# Fitting a minibinder to ribosomal protein eL19

How can a binder cover greasy side chains that lie among charged ones? This site on large ribosomal subunit protein eL19, from the TACK group of archaea, mixes aromatic rings and leucines with lysines and acids. Burying nonpolar surface is useful, but burying an unpaired charge is costly.

Target: MVNVKNKRRLIARYLGVGIDRVWIDPEAVDEVMDIDTREDVMILIRRGIVKVKNISGQQHRIRKRKRGPGSRKGPKTSRMSKKELWMQRVRAQRKFLRYLRDKGLLTRKQYRLLYRRVKGGMFRSKAHLLDYIKETIWR

Starting binder, 86 residues: QEDEEEEEEQRKVQRKFLDMMVDFVEELERAKRGGESRRSLRRRLESFRSEFREAVKSPPSKKFKKAAKRALKYFDIFIEFFLDDD

Binder helix 1 initially lies along target K126, A127, L130, D131, K134 and W138, while helix 3 meets target K95, F96, Y99, K103, L105 and K126. All structures and binding outcomes here come from computation, not measurement. Mutations are always in the binder, and each mutant is compared with the reference, the best design so far.

## Q14→R/G34→K

What do two added positive charges do?

Prediction: The calculation favors this mutant, which becomes the reference. On helix 1, Q14 only grazes target W138, whereas the longer R14 hydrogen-bonds to the backbone of target R139 in a shifted pose. Position 34 makes no lasting contact either way, so R14 is the likelier, though untested, cause.

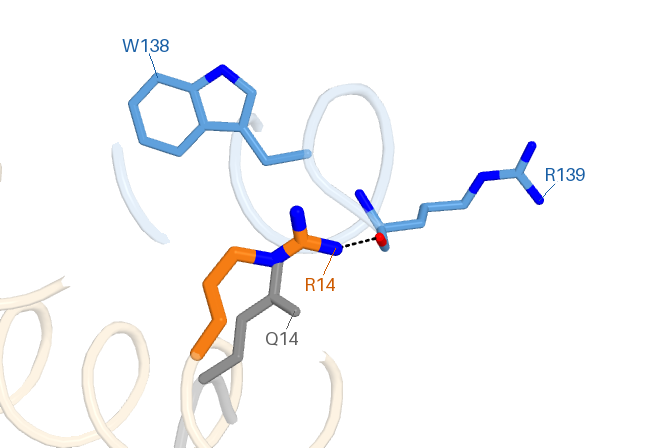
Q14→R near target W138 and R139, with the old side chain gray, the new one orange and target residues blue. Here and below, any dashes link polar atoms that lie close in one sampled model; the text goes by what most predictions agree on, which may be fewer bonds.

## I77→E/F82→Y

Can helix 3 take an acid and a hydroxyl?

Prediction: The pair is strongly deleterious, leaving no reliable pose. In the reference, I77 rests against target Y99, K103 and L105, and F82 against target F96 and K126. Polar groups may be costly to bury there.

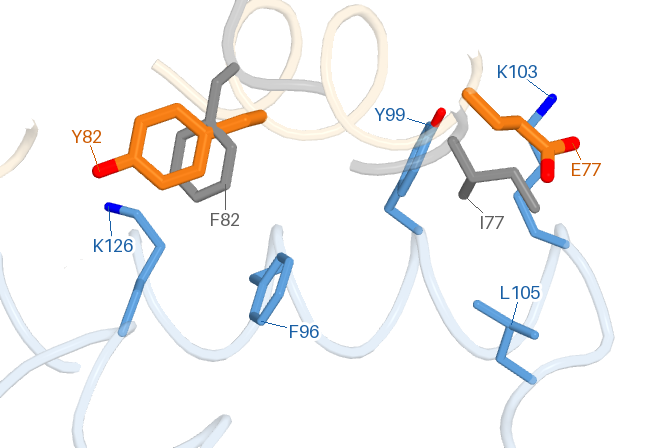
I77→E/F82→Y with target F96, Y99, K103, L105 and K126.

## Y74→M

How does a flexible chain compare with a ring on helix 3?

Prediction: Methionine outperforms tyrosine in silico and is carried forward. Both touch target L105, so the contacts do not explain the gain; methionine may simply fit more easily.

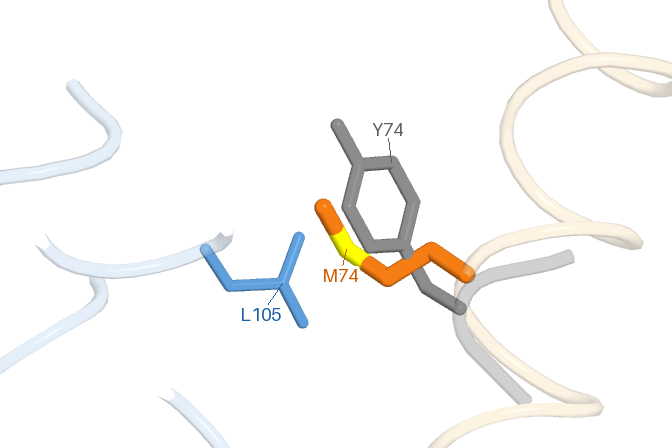
Y74→M beside target L105.

## L18→Y/R33→V/K34→M/F82→Y

What follows from adding two tyrosines and removing two charges?

Prediction: Binding is expected to weaken. Y18 keeps leucine's contacts with target K134 and W138, and positions 33 and 34 stay off the interface. Y82, however, loses target F96 and hardly reaches target K126. The pose moves and binder R14 loses its backbone bond, both plausible costs.

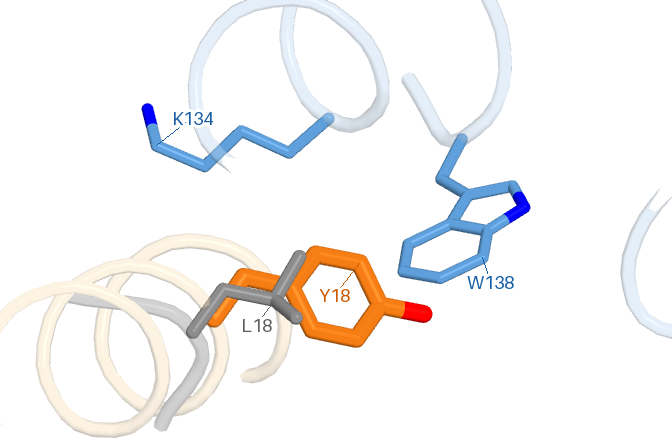
L18→Y beside target K134 and W138.

## D19→Q/F81→M

Can an acid on helix 1 and a ring on helix 3 be replaced together?

Prediction: The mutant is heavily disfavored, and the calculation finds no convincing pose. It gives up D19's salt bridge to target K134 and the F81 ring, which lies against target K95, F96, Y99 and K126. Either loss could matter.

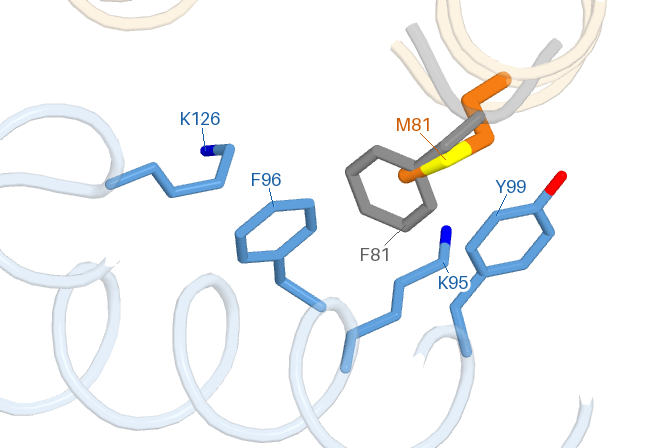
F81→M with target K95, F96, Y99 and K126.

## D86→S

Does the last residue's charge matter?

Prediction: The mutation is neutral, and the reference stands. Neither residue holds a contact with the target, although the pose shifts and binder I77 leaves target L105.

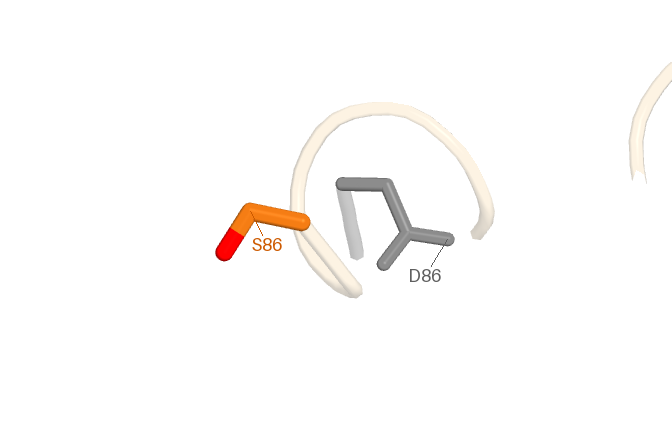
D86→S, with no target residue near enough to draw.

## K12→R/F78→I

What happens when helix 1 swaps one base for another and helix 3 trades a ring for a branch?

Prediction: The pair is expected to strengthen binding and gives the new reference. Position 12 stays clear of the target. I78 keeps phenylalanine's contacts with target F96, L105, L130 and W138, but not L100, so a smaller hydrophobe may suit this cluster. Elsewhere, binder D85 gains a salt bridge to target K126, while binder E29 and E80 lose their links to target K126 and K103, respectively.

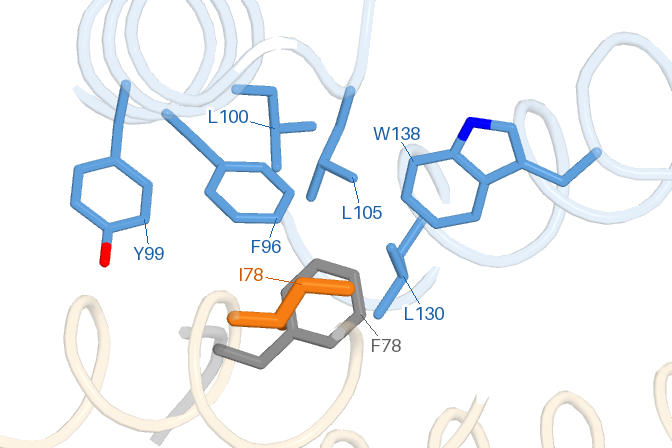
F78→I among target F96, Y99, L100, L105, L130 and W138.

## M21→I/R38→K/E80→Q/D86→S

How do mutations across all three helices and the tail combine?

Prediction: They are beneficial together, and all are kept. On helix 2, K38 reaches target D34 and forms salt bridges with target D36 and D40, where arginine had no stable contact. S86 brushes target D36, position 80 still skims target Y99, and I21 touches target L130 less than methionine did.

In the shifted pose, binder E29 regains target K126, while binder V25 and I78 lose some packing. No single mutation can be credited.

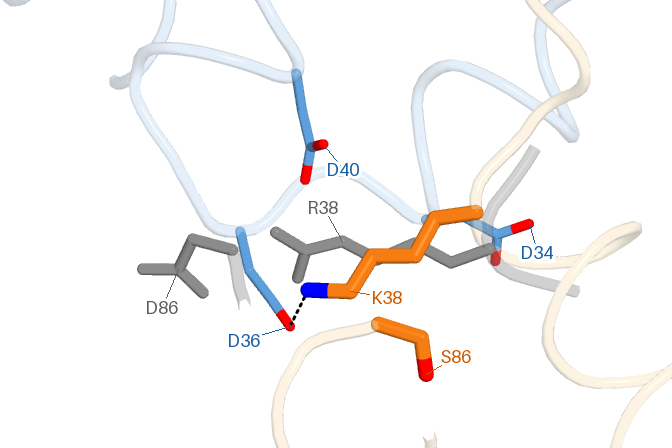
R38→K/D86→S near target D34, D36 and D40.

## V25→I

Does an extra methyl group on helix 1 register?

Prediction: The calculation has no real preference, so valine stays. Both residues sit against target A127, and the pose shifts without apparent benefit.

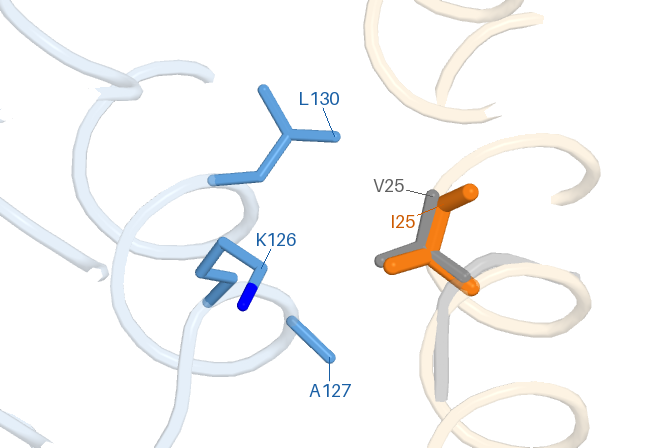
V25→I beside target K126, A127 and L130.

## E36→I/M74→K/F81→V/F82→H

How does the binder fare with three changes on helix 3 and one in a loop?

Prediction: It underperforms badly in silico, with no dependable pose. E36 has no regular partner, but M74 now lies on target W138, and both phenylalanines touch target F96 and K126. Charging the first site while making the others smaller or more polar probably disrupts this packing.

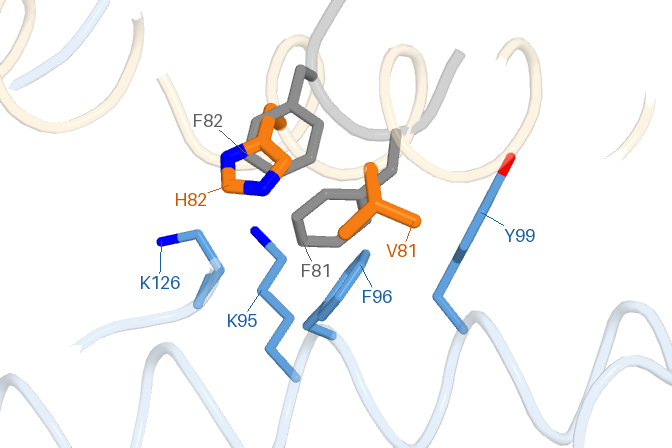
F81→V/F82→H with target K95, F96, Y99 and K126.

## D19→S/K38→R/R39→E/S86→Q

What comes of rearranging these polar side chains?

Prediction: The net effect is neutral, and none is adopted. S19 replaces the salt bridge to target K134 with a hydrogen bond. Positions 38 and 39 lose their salt bridges to target D30, D36 and D40, and Q86 makes no lasting contact. Helix 2's charge pairs thus look dispensable, which cautions against crediting K38 for the earlier gain.

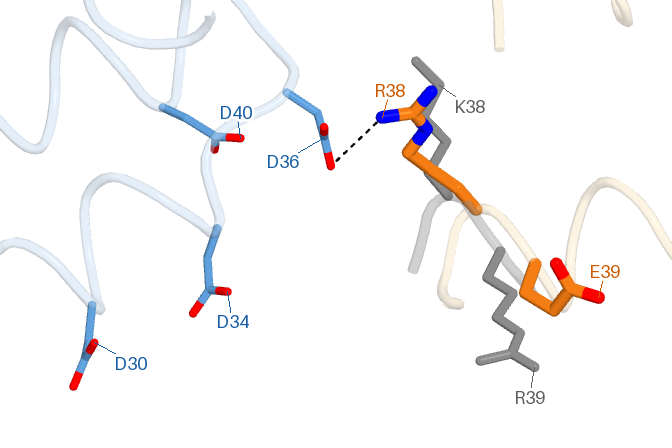
K38→R/R39→E near target D30, D34, D36 and D40.

## R11→Y/R15→Q/E29→Q/M74→R

What if helix 1 loses three charges and helix 3 gains one?

Prediction: The calculation disfavors the mutant. Y11 lies against target R139, Q15 hydrogen-bonds to target K134 and W138 instead of pairing with target E135, and R74 touches target L105 and W138.

Q29 keeps only the bond to target A127's backbone, losing glutamate's hydrogen bonds to target S125 and K126 and its salt bridge to K126. That loss, or a charge among hydrophobes at 74, may outweigh the new contacts.

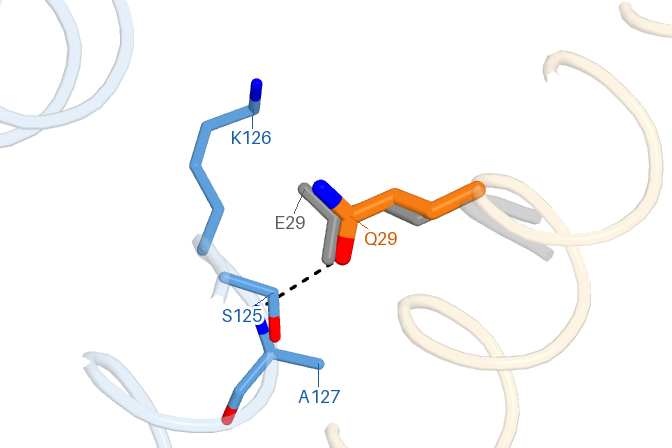
E29→Q beside target S125, K126 and A127.

## R39→A/L83→I

What do a shorter residue on helix 2 and a leucine isomer on helix 3 change?

Prediction: The pair is neutral and is not kept. The pose shifts and A39 cannot pair with target D30, again suggesting that this salt bridge adds little. Position 83 stays off the interface.

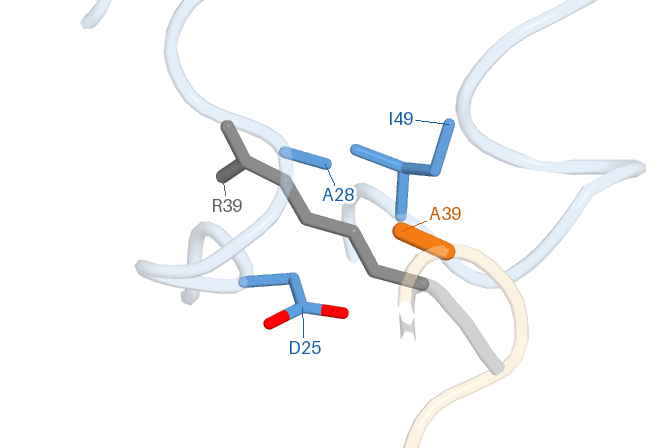
R39→A near target D25, A28 and I49.

## F81→W/F82→N

Can a larger ring and a small amide replace neighboring phenylalanines?

Prediction: Binding is predicted to weaken sharply. W81 keeps the same target partners, but N82 leaves target F96 and scarcely meets target K126. The pose moves, binder E29 loses its salt bridge to K126, and binder K32 approaches that like charge. Lost packing and poorer charge pairing could both contribute.

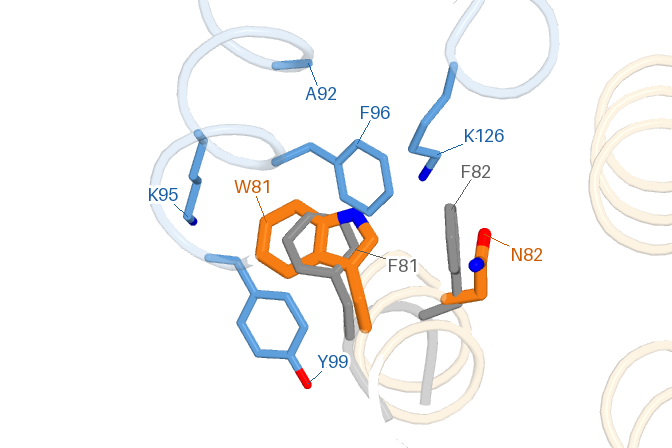
F81→W/F82→N among target A92, K95, F96, Y99 and K126.

## E26→Q

Does this helix 1 position need its charge?

Prediction: The mutation is neutral, so E26 remains. Acid and amide both rest on target A127, a contact that needs no charge.

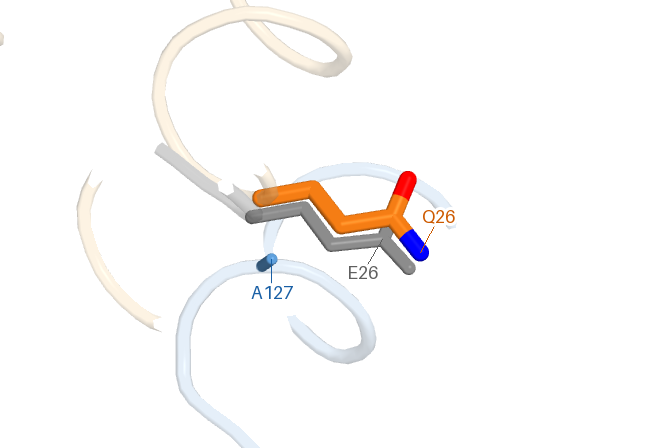
E26→Q beside target A127.

## I21→F/V25→F

How do two new rings on helix 1 fare?

Prediction: They are strongly deleterious. F21 presses on target L130, and F25 extends from target A127 to K126 and L130. Yet the pose shifts, binder F82 loses target F96, and binder R15 nears the positive target K134. The added bulk may push the binder out of register.

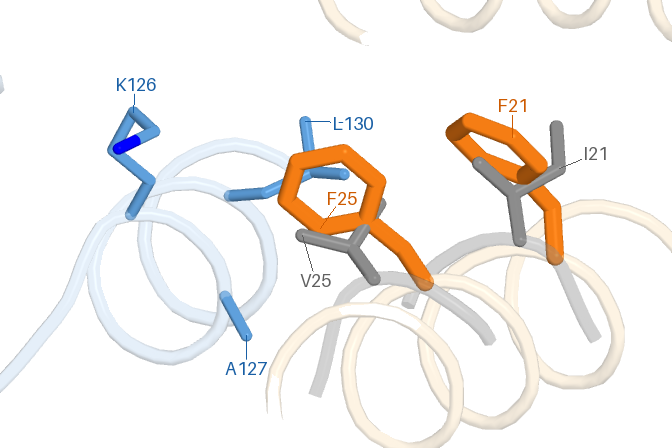
I21→F/V25→F with target K126, A127 and L130.

## R15→Q/D76→E

What results from an amide on helix 1 and a longer acid on helix 3?

Prediction: This mutant outperforms the reference in silico and replaces it. Q15 gives up the salt bridge to target E135 but hydrogen-bonds to the backbones of target K134 and W138. Binder R14 also bonds to W138's backbone, and binder R11 settles against target R139. Position 76 has no steady partner, pointing to Q15 without proving it; its earlier appearance in a disfavored mutant came with other mutations.

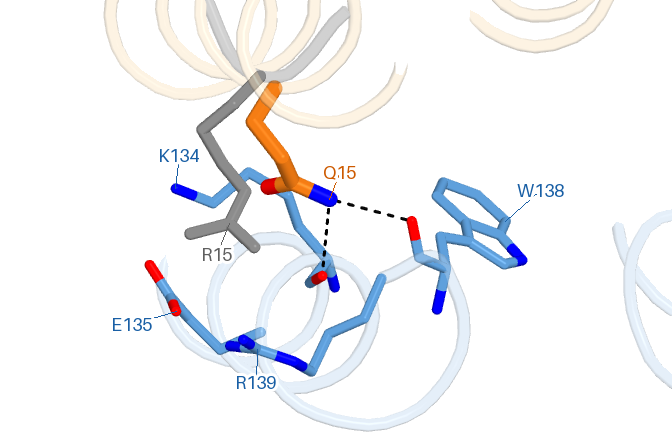
R15→Q near target K134, E135, W138 and R139.

## What the target asks of a binder

That last mutant is the best overall, with a confidently modelled interface, and far outperforms the starting design in silico.

Final binder: QEDEEEEEEQRRVRQKFLDMIVDFVEELERAKRKGESKRSLRRRLESFRSEFREAVKSPPSKKFKKAAKRALKMFEIIIQFFLDDS

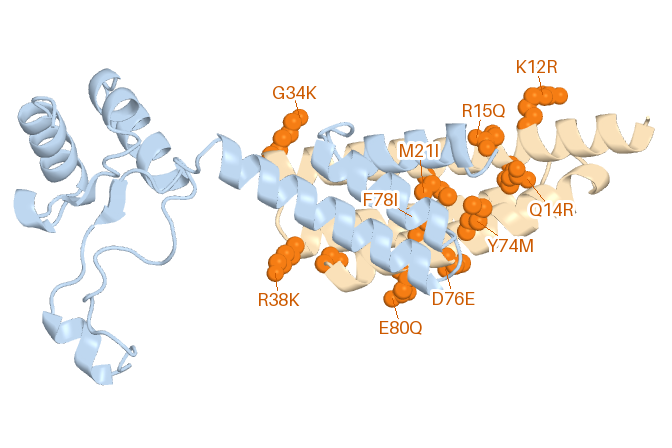
The final complex, with the target pale blue, the binder pale orange and side chains that differ from the start as orange spheres.

On binder helix 3, the predictions favor phenylalanines at 81 and 82 against target F96 and K126, I77 against target Y99 and L105, and the nonaromatic hydrophobes M74 and I78 near target W138. Every mutant altering 77, 81 or 82 is disfavored, though none changes one alone.

On helix 1, they favor aliphatic residues at 18, 21, 22 and 25 along the target surface from A127 to W138. Polar groups flank these: R14 and Q15 bond to the backbone at the target's C-terminal end, and E29 engages target S125 to A127. Binder D19 pairs with target K134, although serine appears tolerable.

Helix 2's salt bridges and the charge at 26 seem optional. The calculations argue against crowding 21 and 25 with rings together, neutralizing E29, or putting charged or polar groups on helix 3's hydrophobic face.